The target is a DUF951 domain-containing protein from Bacillota.

Target sequence: MLVRYEVGDIVKMKKSHPCGSDRWEITRTGIDFGLKCIGCGRYVLVPRPKFEKAVKEIVEHKAT

Starting antibody Fv, numbered sequentially along each chain: VH: QVQLVQSGAEVKKPGASVKVSCKASGYVSAHSLMHWVRQAPGQGLEWMGWIDPADGKTNYAQKVQGRVTMTADTSTSTAYMDLRSLRSDDTAVYYCARLANGHFMAVWGQGTTVTVSS VL: DIVMTQTPLSLSVTPGQPASISCKSSQSLLYSDGANYLYWYLQKPGQPPQLLIYEASNRASGVPDRFSGSGSGTDFTLKISRVEAEDVGIYYCMQNFNGRGTFGQGTKVEIK

All structures and binding outcomes here are predictions from a modeled interface, not measurements.

The first mutant, H:D55Q+H:F104E+L:D33I+L:F97G, is predicted to bind far more weakly than the starting design, which remains the template. (H: and L: mark the binder's heavy and light chains; target residues have no prefix.) In the template, H:D55 and L:D33 form salt bridges with R23 and R42, H:F104 rests against C40, and L:F97 grazes P18. The mutant cannot be placed reliably, but removing two charge pairs and putting a carboxylate at a nonpolar contact are plausible costs.

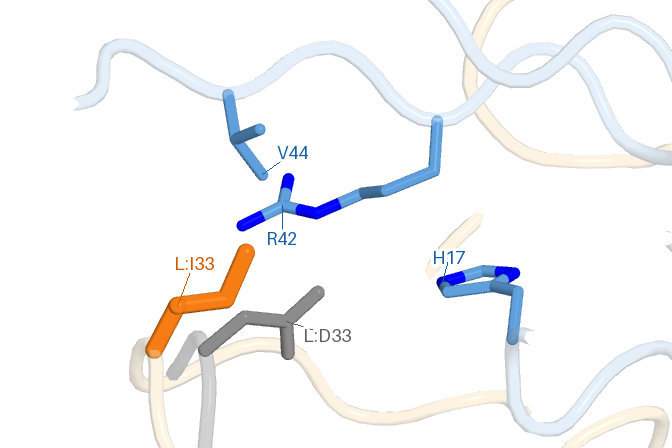
L:D33I, overlaid on the template's pose, with the old side chain in gray, the new one in orange and target H17, R42 and V44 in blue. Here and below, any dashes link polar atoms that lie close in one sampled model; the text counts only contacts that most of the models share.

H:A30I+H:L99I is predicted to strengthen binding and becomes the template. Neither alanine nor isoleucine at H:30 keeps a steady contact with the target, and H:I99 lies against C40 as the leucine did. Isoleucine branches nearer the backbone and may fit this spot or steady CDR-H3 better, but the contacts do not reveal which substitution helps.

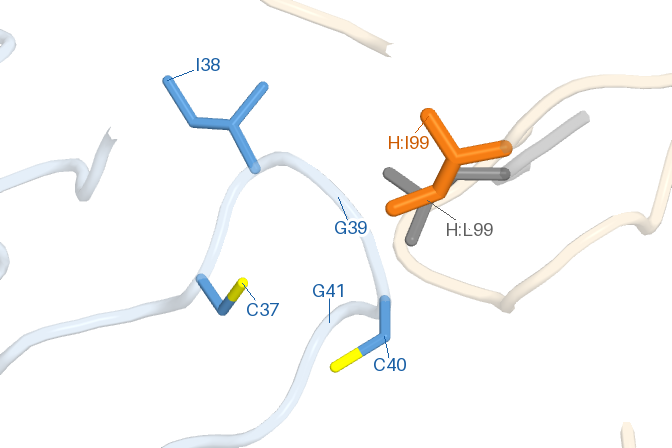
H:L99I beside the target segment from C37 to G41.

H:S32H+L:S32D+L:G99E+L:R100L is a better predicted binder, and all four substitutions are carried forward. H:32 trades a hydrogen bond to the I38 backbone for packing against that residue. L:E99 keeps the glycine's main-chain hydrogen bond with P18 and adds contact with G20, whose lack of a side chain allows close approach. L:32 and L:100 have no lasting partner on the target before or after. The added packing may outweigh the H:D55 salt bridge to R23, which is lost, though no single substitution can be credited.

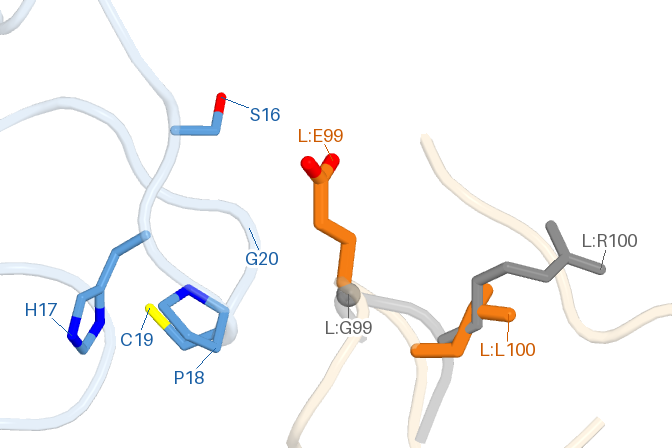
L:G99E and L:R100L with the target loop from S16 to G20.

L:E99D is predicted to weaken binding greatly, and the template keeps its glutamate. Aspartate preserves the charge, the backbone hydrogen bond with P18 and the contact with G20, so the contacts leave the loss unexplained. Perhaps a carboxylate held one methylene closer to the main chain is harder to accommodate.

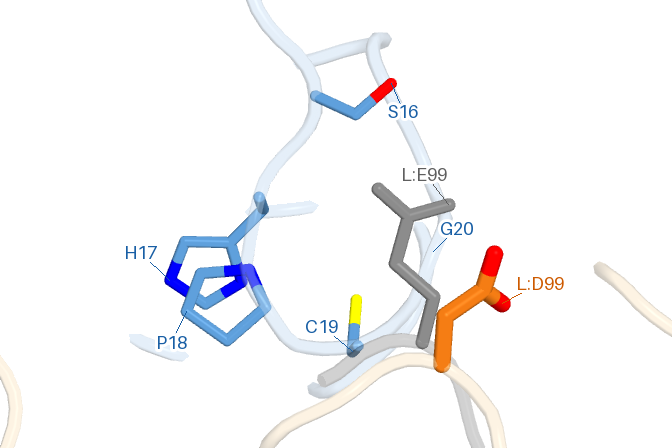
L:E99D next to target P18, C19 and G20.

With H:H32D+H:D52A+L:A35G+L:E99G, predicted binding is about unchanged, and the template stands. H:D32 still meets I38, while the glycines give up the packing on G20 and most of the L:35 contact with R42. H:A52 loses both a salt bridge to R23 and an unfavorable approach to D22, and H:D55 takes over both. H:L33 also gains contact with G39. Gains and losses may be canceling.

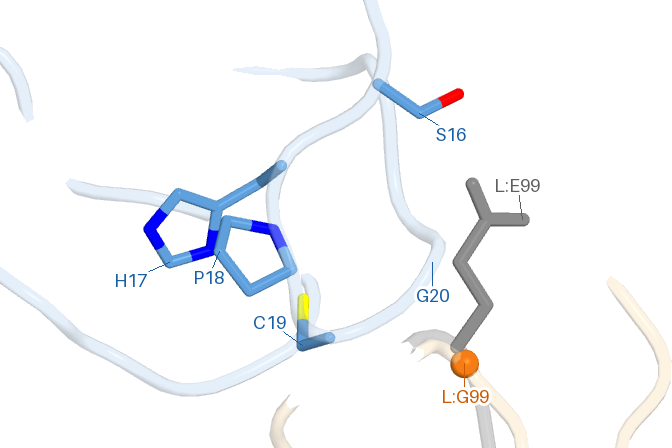
L:E99G alongside target residues S16 to G20.

By the model, H:G102Y+L:N96Y is far less likely to bind and is set aside. Where the glycine only brushed the target, H:Y102 lies against K36 and G41 and hydrogen-bonds to E25. L:Y96 reaches P18 as well as C19. Other contacts appear too, although L:Y37 stops packing against R42. The two rings may crowd or reshape their loops at a cost that the added contacts cannot repay.

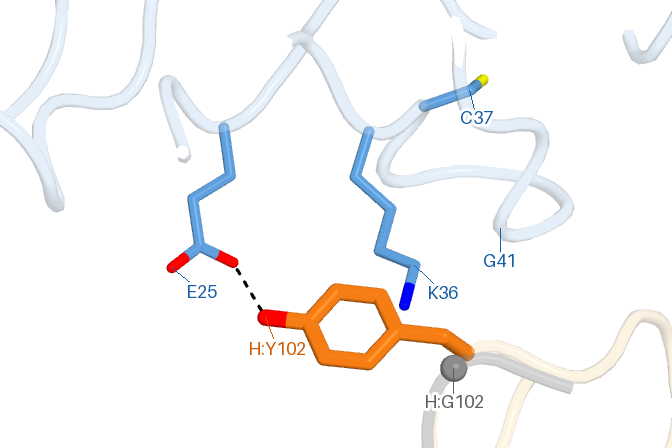
H:G102Y with target E25, K36, C37 and G41.

H:H32Q+H:D52Q+H:H103V+L:E99G leaves predicted binding much as it was, so the template is retained. H:Q52 replaces the repulsion from D22 with a hydrogen bond and touches R23 without a charge pair. H:Q32 stays on I38, H:103 remains at the fringe of C40, and L:G99 loses G20. Elsewhere H:D55 regains R23, H:K57 hydrogen-bonds to S16, and L:N98 makes a backbone hydrogen bond with P18. This rearranged polar network brings no evident net advantage.

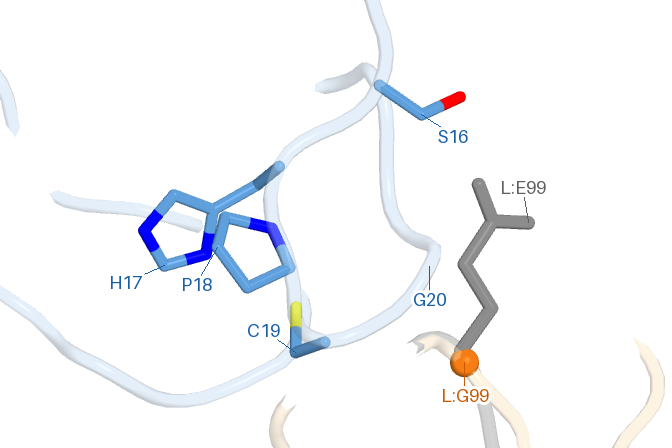
L:E99G near target H17, P18 and G20.

H:H31M+H:W50Q+H:D52W+H:D55Y is a much poorer predicted binder and is not kept. The template's H:H31 sits against I10 and R23 and hydrogen-bonds to R23 and E60, while H:W50 covers G20, H:D52 pairs with R23, and H:D55 skims K12 and R23. No trustworthy arrangement emerges for the mutant. Methionine cannot reproduce the histidine's hydrogen bonds, and both acids near R23 are gone, so this polar patch probably lacks suitable partners.

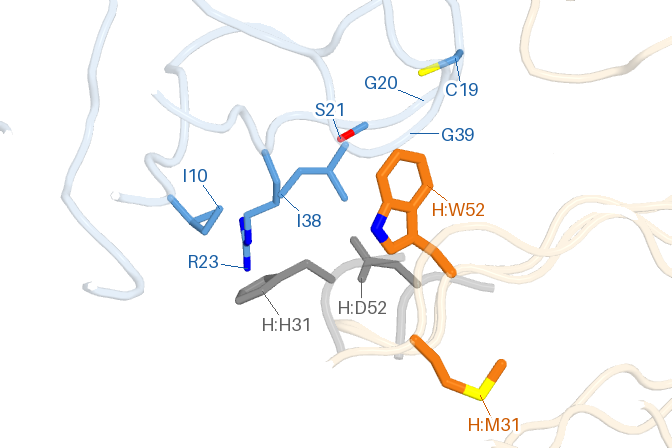
H:D52W and H:H31M with target I10, G20, R23 and I38.

H:I99L+L:E99G is predicted to weaken binding sharply, and neither reversion is adopted. Leucine still contacts C40, glycine keeps the backbone bond to P18 but loses G20, and H:H31 picks up I38. L:E99G also appeared in two mutants that held level, which hints that isoleucine matters at H:99. Other substitutions may have compensated in those mutants, however, so the blame cannot be assigned.

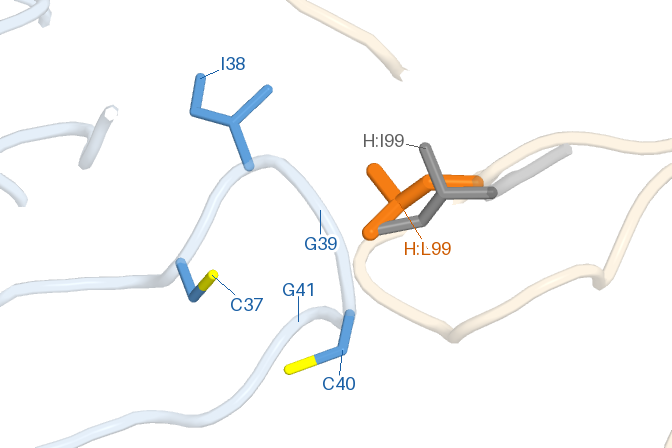
H:I99L beside target I38, G39 and C40.

The model makes H:A54E+H:I99Y+H:F104Y+L:F97N much less likely to bind, leaving the template in place. H:E54 gains a salt bridge to R23, but H:H31 loses its hydrogen bond to that arginine even as it gains packing. H:Y99 spreads from C40 across I38 to G41, H:Y104 stays on C40, and L:97 remains marginal to P18. The tyrosines may be too bulky for this turn, or the new acid may compete for R23.

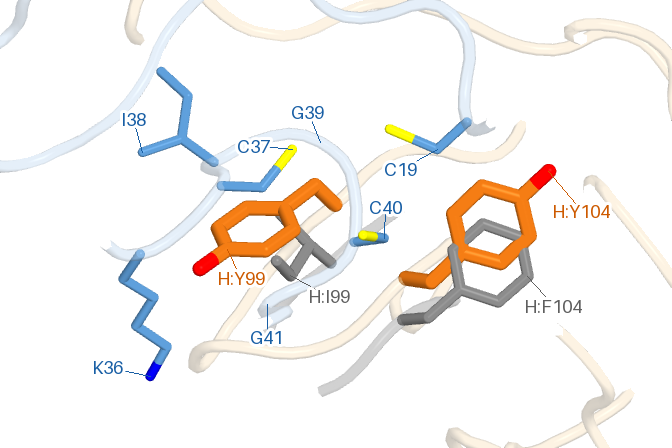
H:I99Y and H:F104Y with target C19 and the stretch from K36 to G41.

For H:H32E+L:Y31Q, predicted binding falls steeply, and the template is unchanged. H:H32 had rested on I38 and L:Y31 on P18; the mutant's placement is too uncertain to assign new contacts. Aromatic faces pair well with proline rings, and H:32 has accepted aspartate and glutamine in other combinations, so losing the tyrosine is the likelier cause.

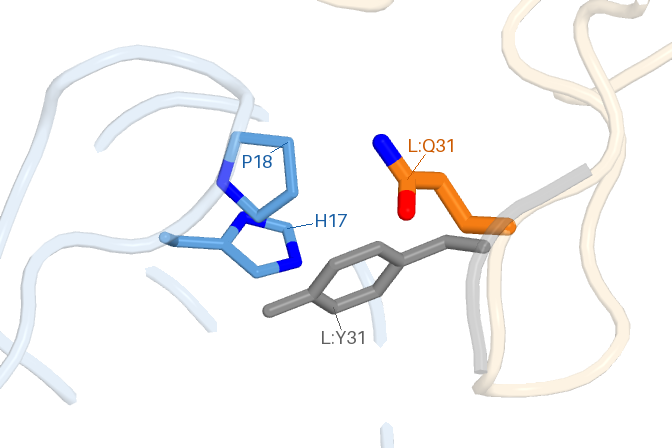
L:Y31Q next to target H17 and P18.

H:D52A is predicted to strengthen binding, and this mutant becomes the template. The aspartate had paired with R23 while lying close to the like charge of D22. Alanine holds no steady contact, and H:D55 takes up the salt bridge, although it too lies near D22. One acid probably satisfies R23 with less repulsion than two. In hindsight, the three substitutions that accompanied H:D52A earlier may together have offset its benefit.

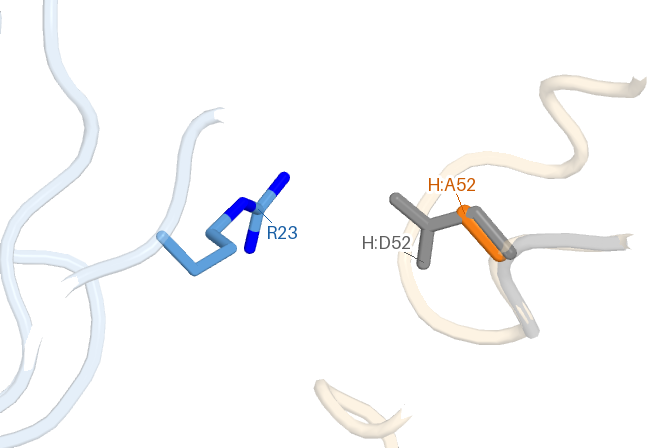
H:D52A with target R23.

On this template, L:E99D again gives a far poorer predicted binder and is dropped. As before, both acids hydrogen-bond to P18 through the backbone and touch G20. The preference for glutamate over aspartate thus holds in two backgrounds, with no change in contacts to account for it.

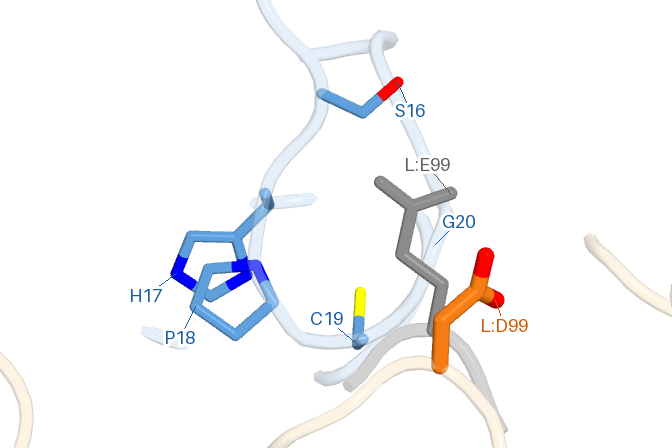
L:E99D beside the target's S16 to G20 loop.

L:Y31F+L:D33Q is less likely to bind, by the model, and is not carried forward. Phenylalanine preserves the ring contact with P18. Glutamine gives up the salt bridge and backbone hydrogen bond with R42, instead touching V44 and bonding to the L45 backbone. Those neutral contacts seem a poor exchange for the charge pair, although the missing tyrosine hydroxyl could also contribute.

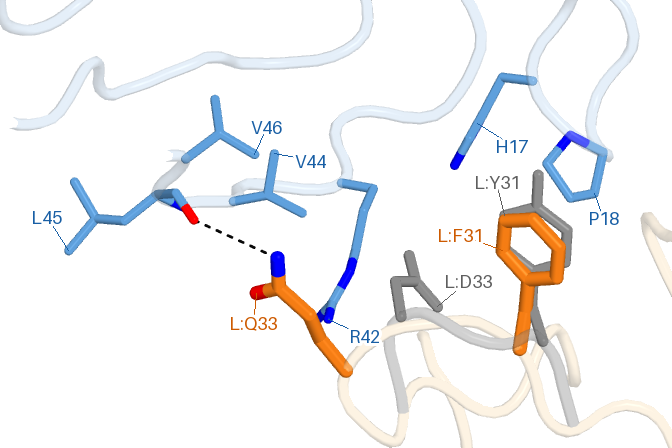
L:D33Q and L:Y31F with target P18, R42, V44 and L45.

L:N96S+L:F97L is predicted to weaken binding substantially, so the template stays. L:N96 had fitted against C19, which the shorter serine scarcely reaches, while L:L97 makes firmer contact with P18 than the phenylalanine did. Filling the space beside C19 may matter more than further covering the proline, or the phenylalanine may help support CDR-L3.

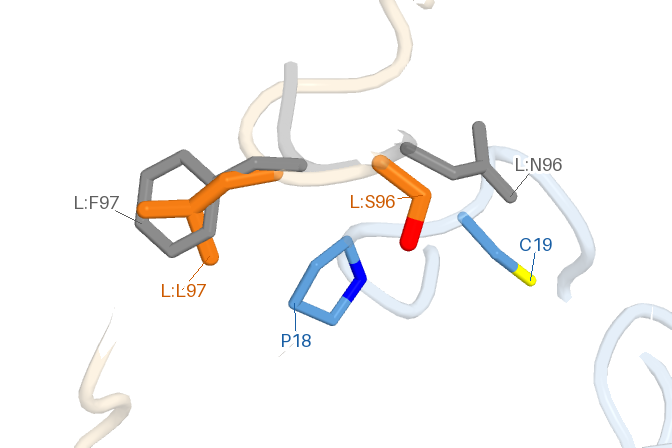
L:N96S and L:F97L near target P18 and C19.

H:I99V+L:D33S binds far more weakly in the prediction and is discarded. Valine, one carbon smaller than isoleucine, loses C40 and only grazes I38 and G39. Serine loses the hold on R42, and L:Y37 ceases to pack against that arginine. A new main-chain hydrogen bond between H:F104 and C40 apparently cannot make up for loosening two parts of the interface.

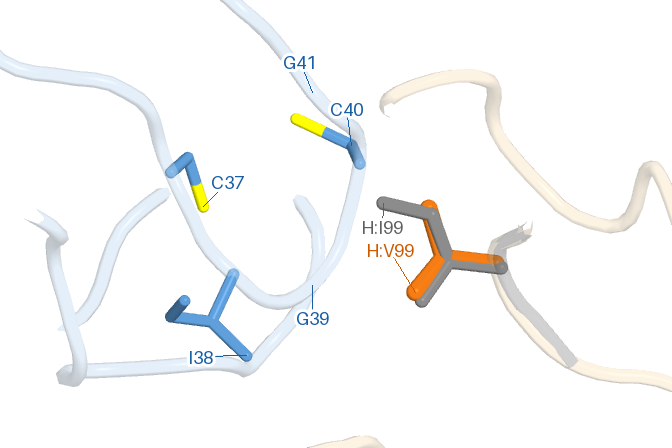
H:I99V alongside target I38, G39 and C40.

H:D55N+H:I99L+H:G102R+L:E55T is a much poorer predicted binder, and the template is kept. The substitutions remove the acids through which H:55 pairs with R23 and L:55 with R42, alter the side chain on C40, and put an arginine where glycine lay near K36. With no dependable model of this complex, the explanation is tentative, but a shift toward positive charge should suit these basic residues badly.

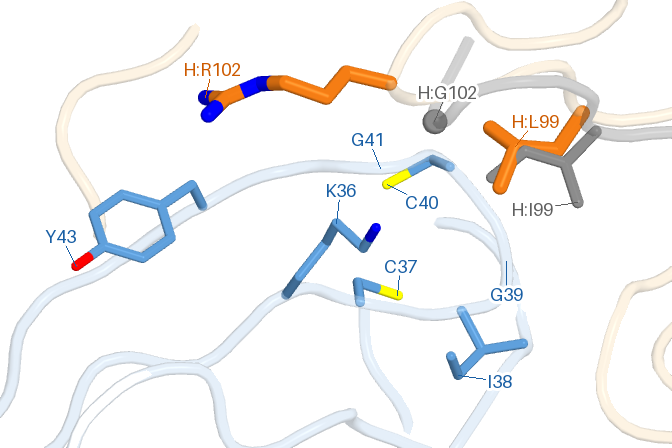
H:I99L and H:G102R with target K36, C40, G41 and Y43.

The best design overall is H:A30I+H:S32H+H:D52A+H:L99I+L:S32D+L:G99E+L:R100L. It is a far better predicted binder than the starting Fv, and its interface is modeled with moderate confidence.

Final sequence: VH: QVQLVQSGAEVKKPGASVKVSCKASGYVSIHHLMHWVRQAPGQGLEWMGWIAPADGKTNYAQKVQGRVTMTADTSTSTAYMDLRSLRSDDTAVYYCARIANGHFMAVWGQGTTVTVSS VL: DIVMTQTPLSLSVTPGQPASISCKSSQSLLYDDGANYLYWYLQKPGQPPQLLIYEASNRASGVPDRFSGSGSGTDFTLKISRVEAEDVGIYYCMQNFNELGTFGQGTKVEIK

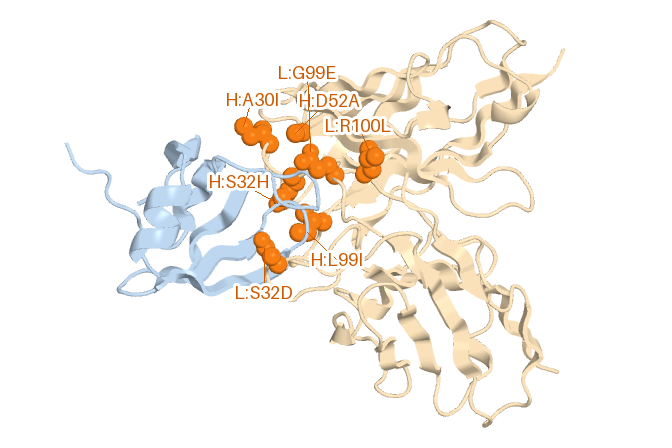
The whole final complex, with the target in pale blue, the binder in pale orange and the side chains that differ from the start as orange spheres.

The predictions favor a binder that fits closely around the target's two cysteine-bearing loops. At I38 to C40, the preferred set is isoleucine at H:99, phenylalanine at H:104 and histidine at H:32, though H:32 appears more tolerant. Along H17 to G20, it is aromatic rings at L:37, L:31 and H:50, asparagine at L:96 against C19, and glutamate at L:99, bonded to P18 through the backbone and resting on G20.

The two arginines call for well-placed polar partners. R42 is best served by acids at L:33 and L:55, with L:Y37 packed against it. R23 is best served by a hydrogen-bonding histidine at H:31, which also reaches E60, and one aspartate at H:55, with alanine at H:52.

Single substitutions give the firmest warnings: avoid aspartate at L:99 and a second aspartate at H:52, near D22. Combined substitutions also argue against removing the arginines' partners or the ring on P18, shortening H:99 or L:96, and placing bulky residues at H:99, H:102 or L:96. On this target, the predictions favor suitable size and balanced charge over simply adding contacts.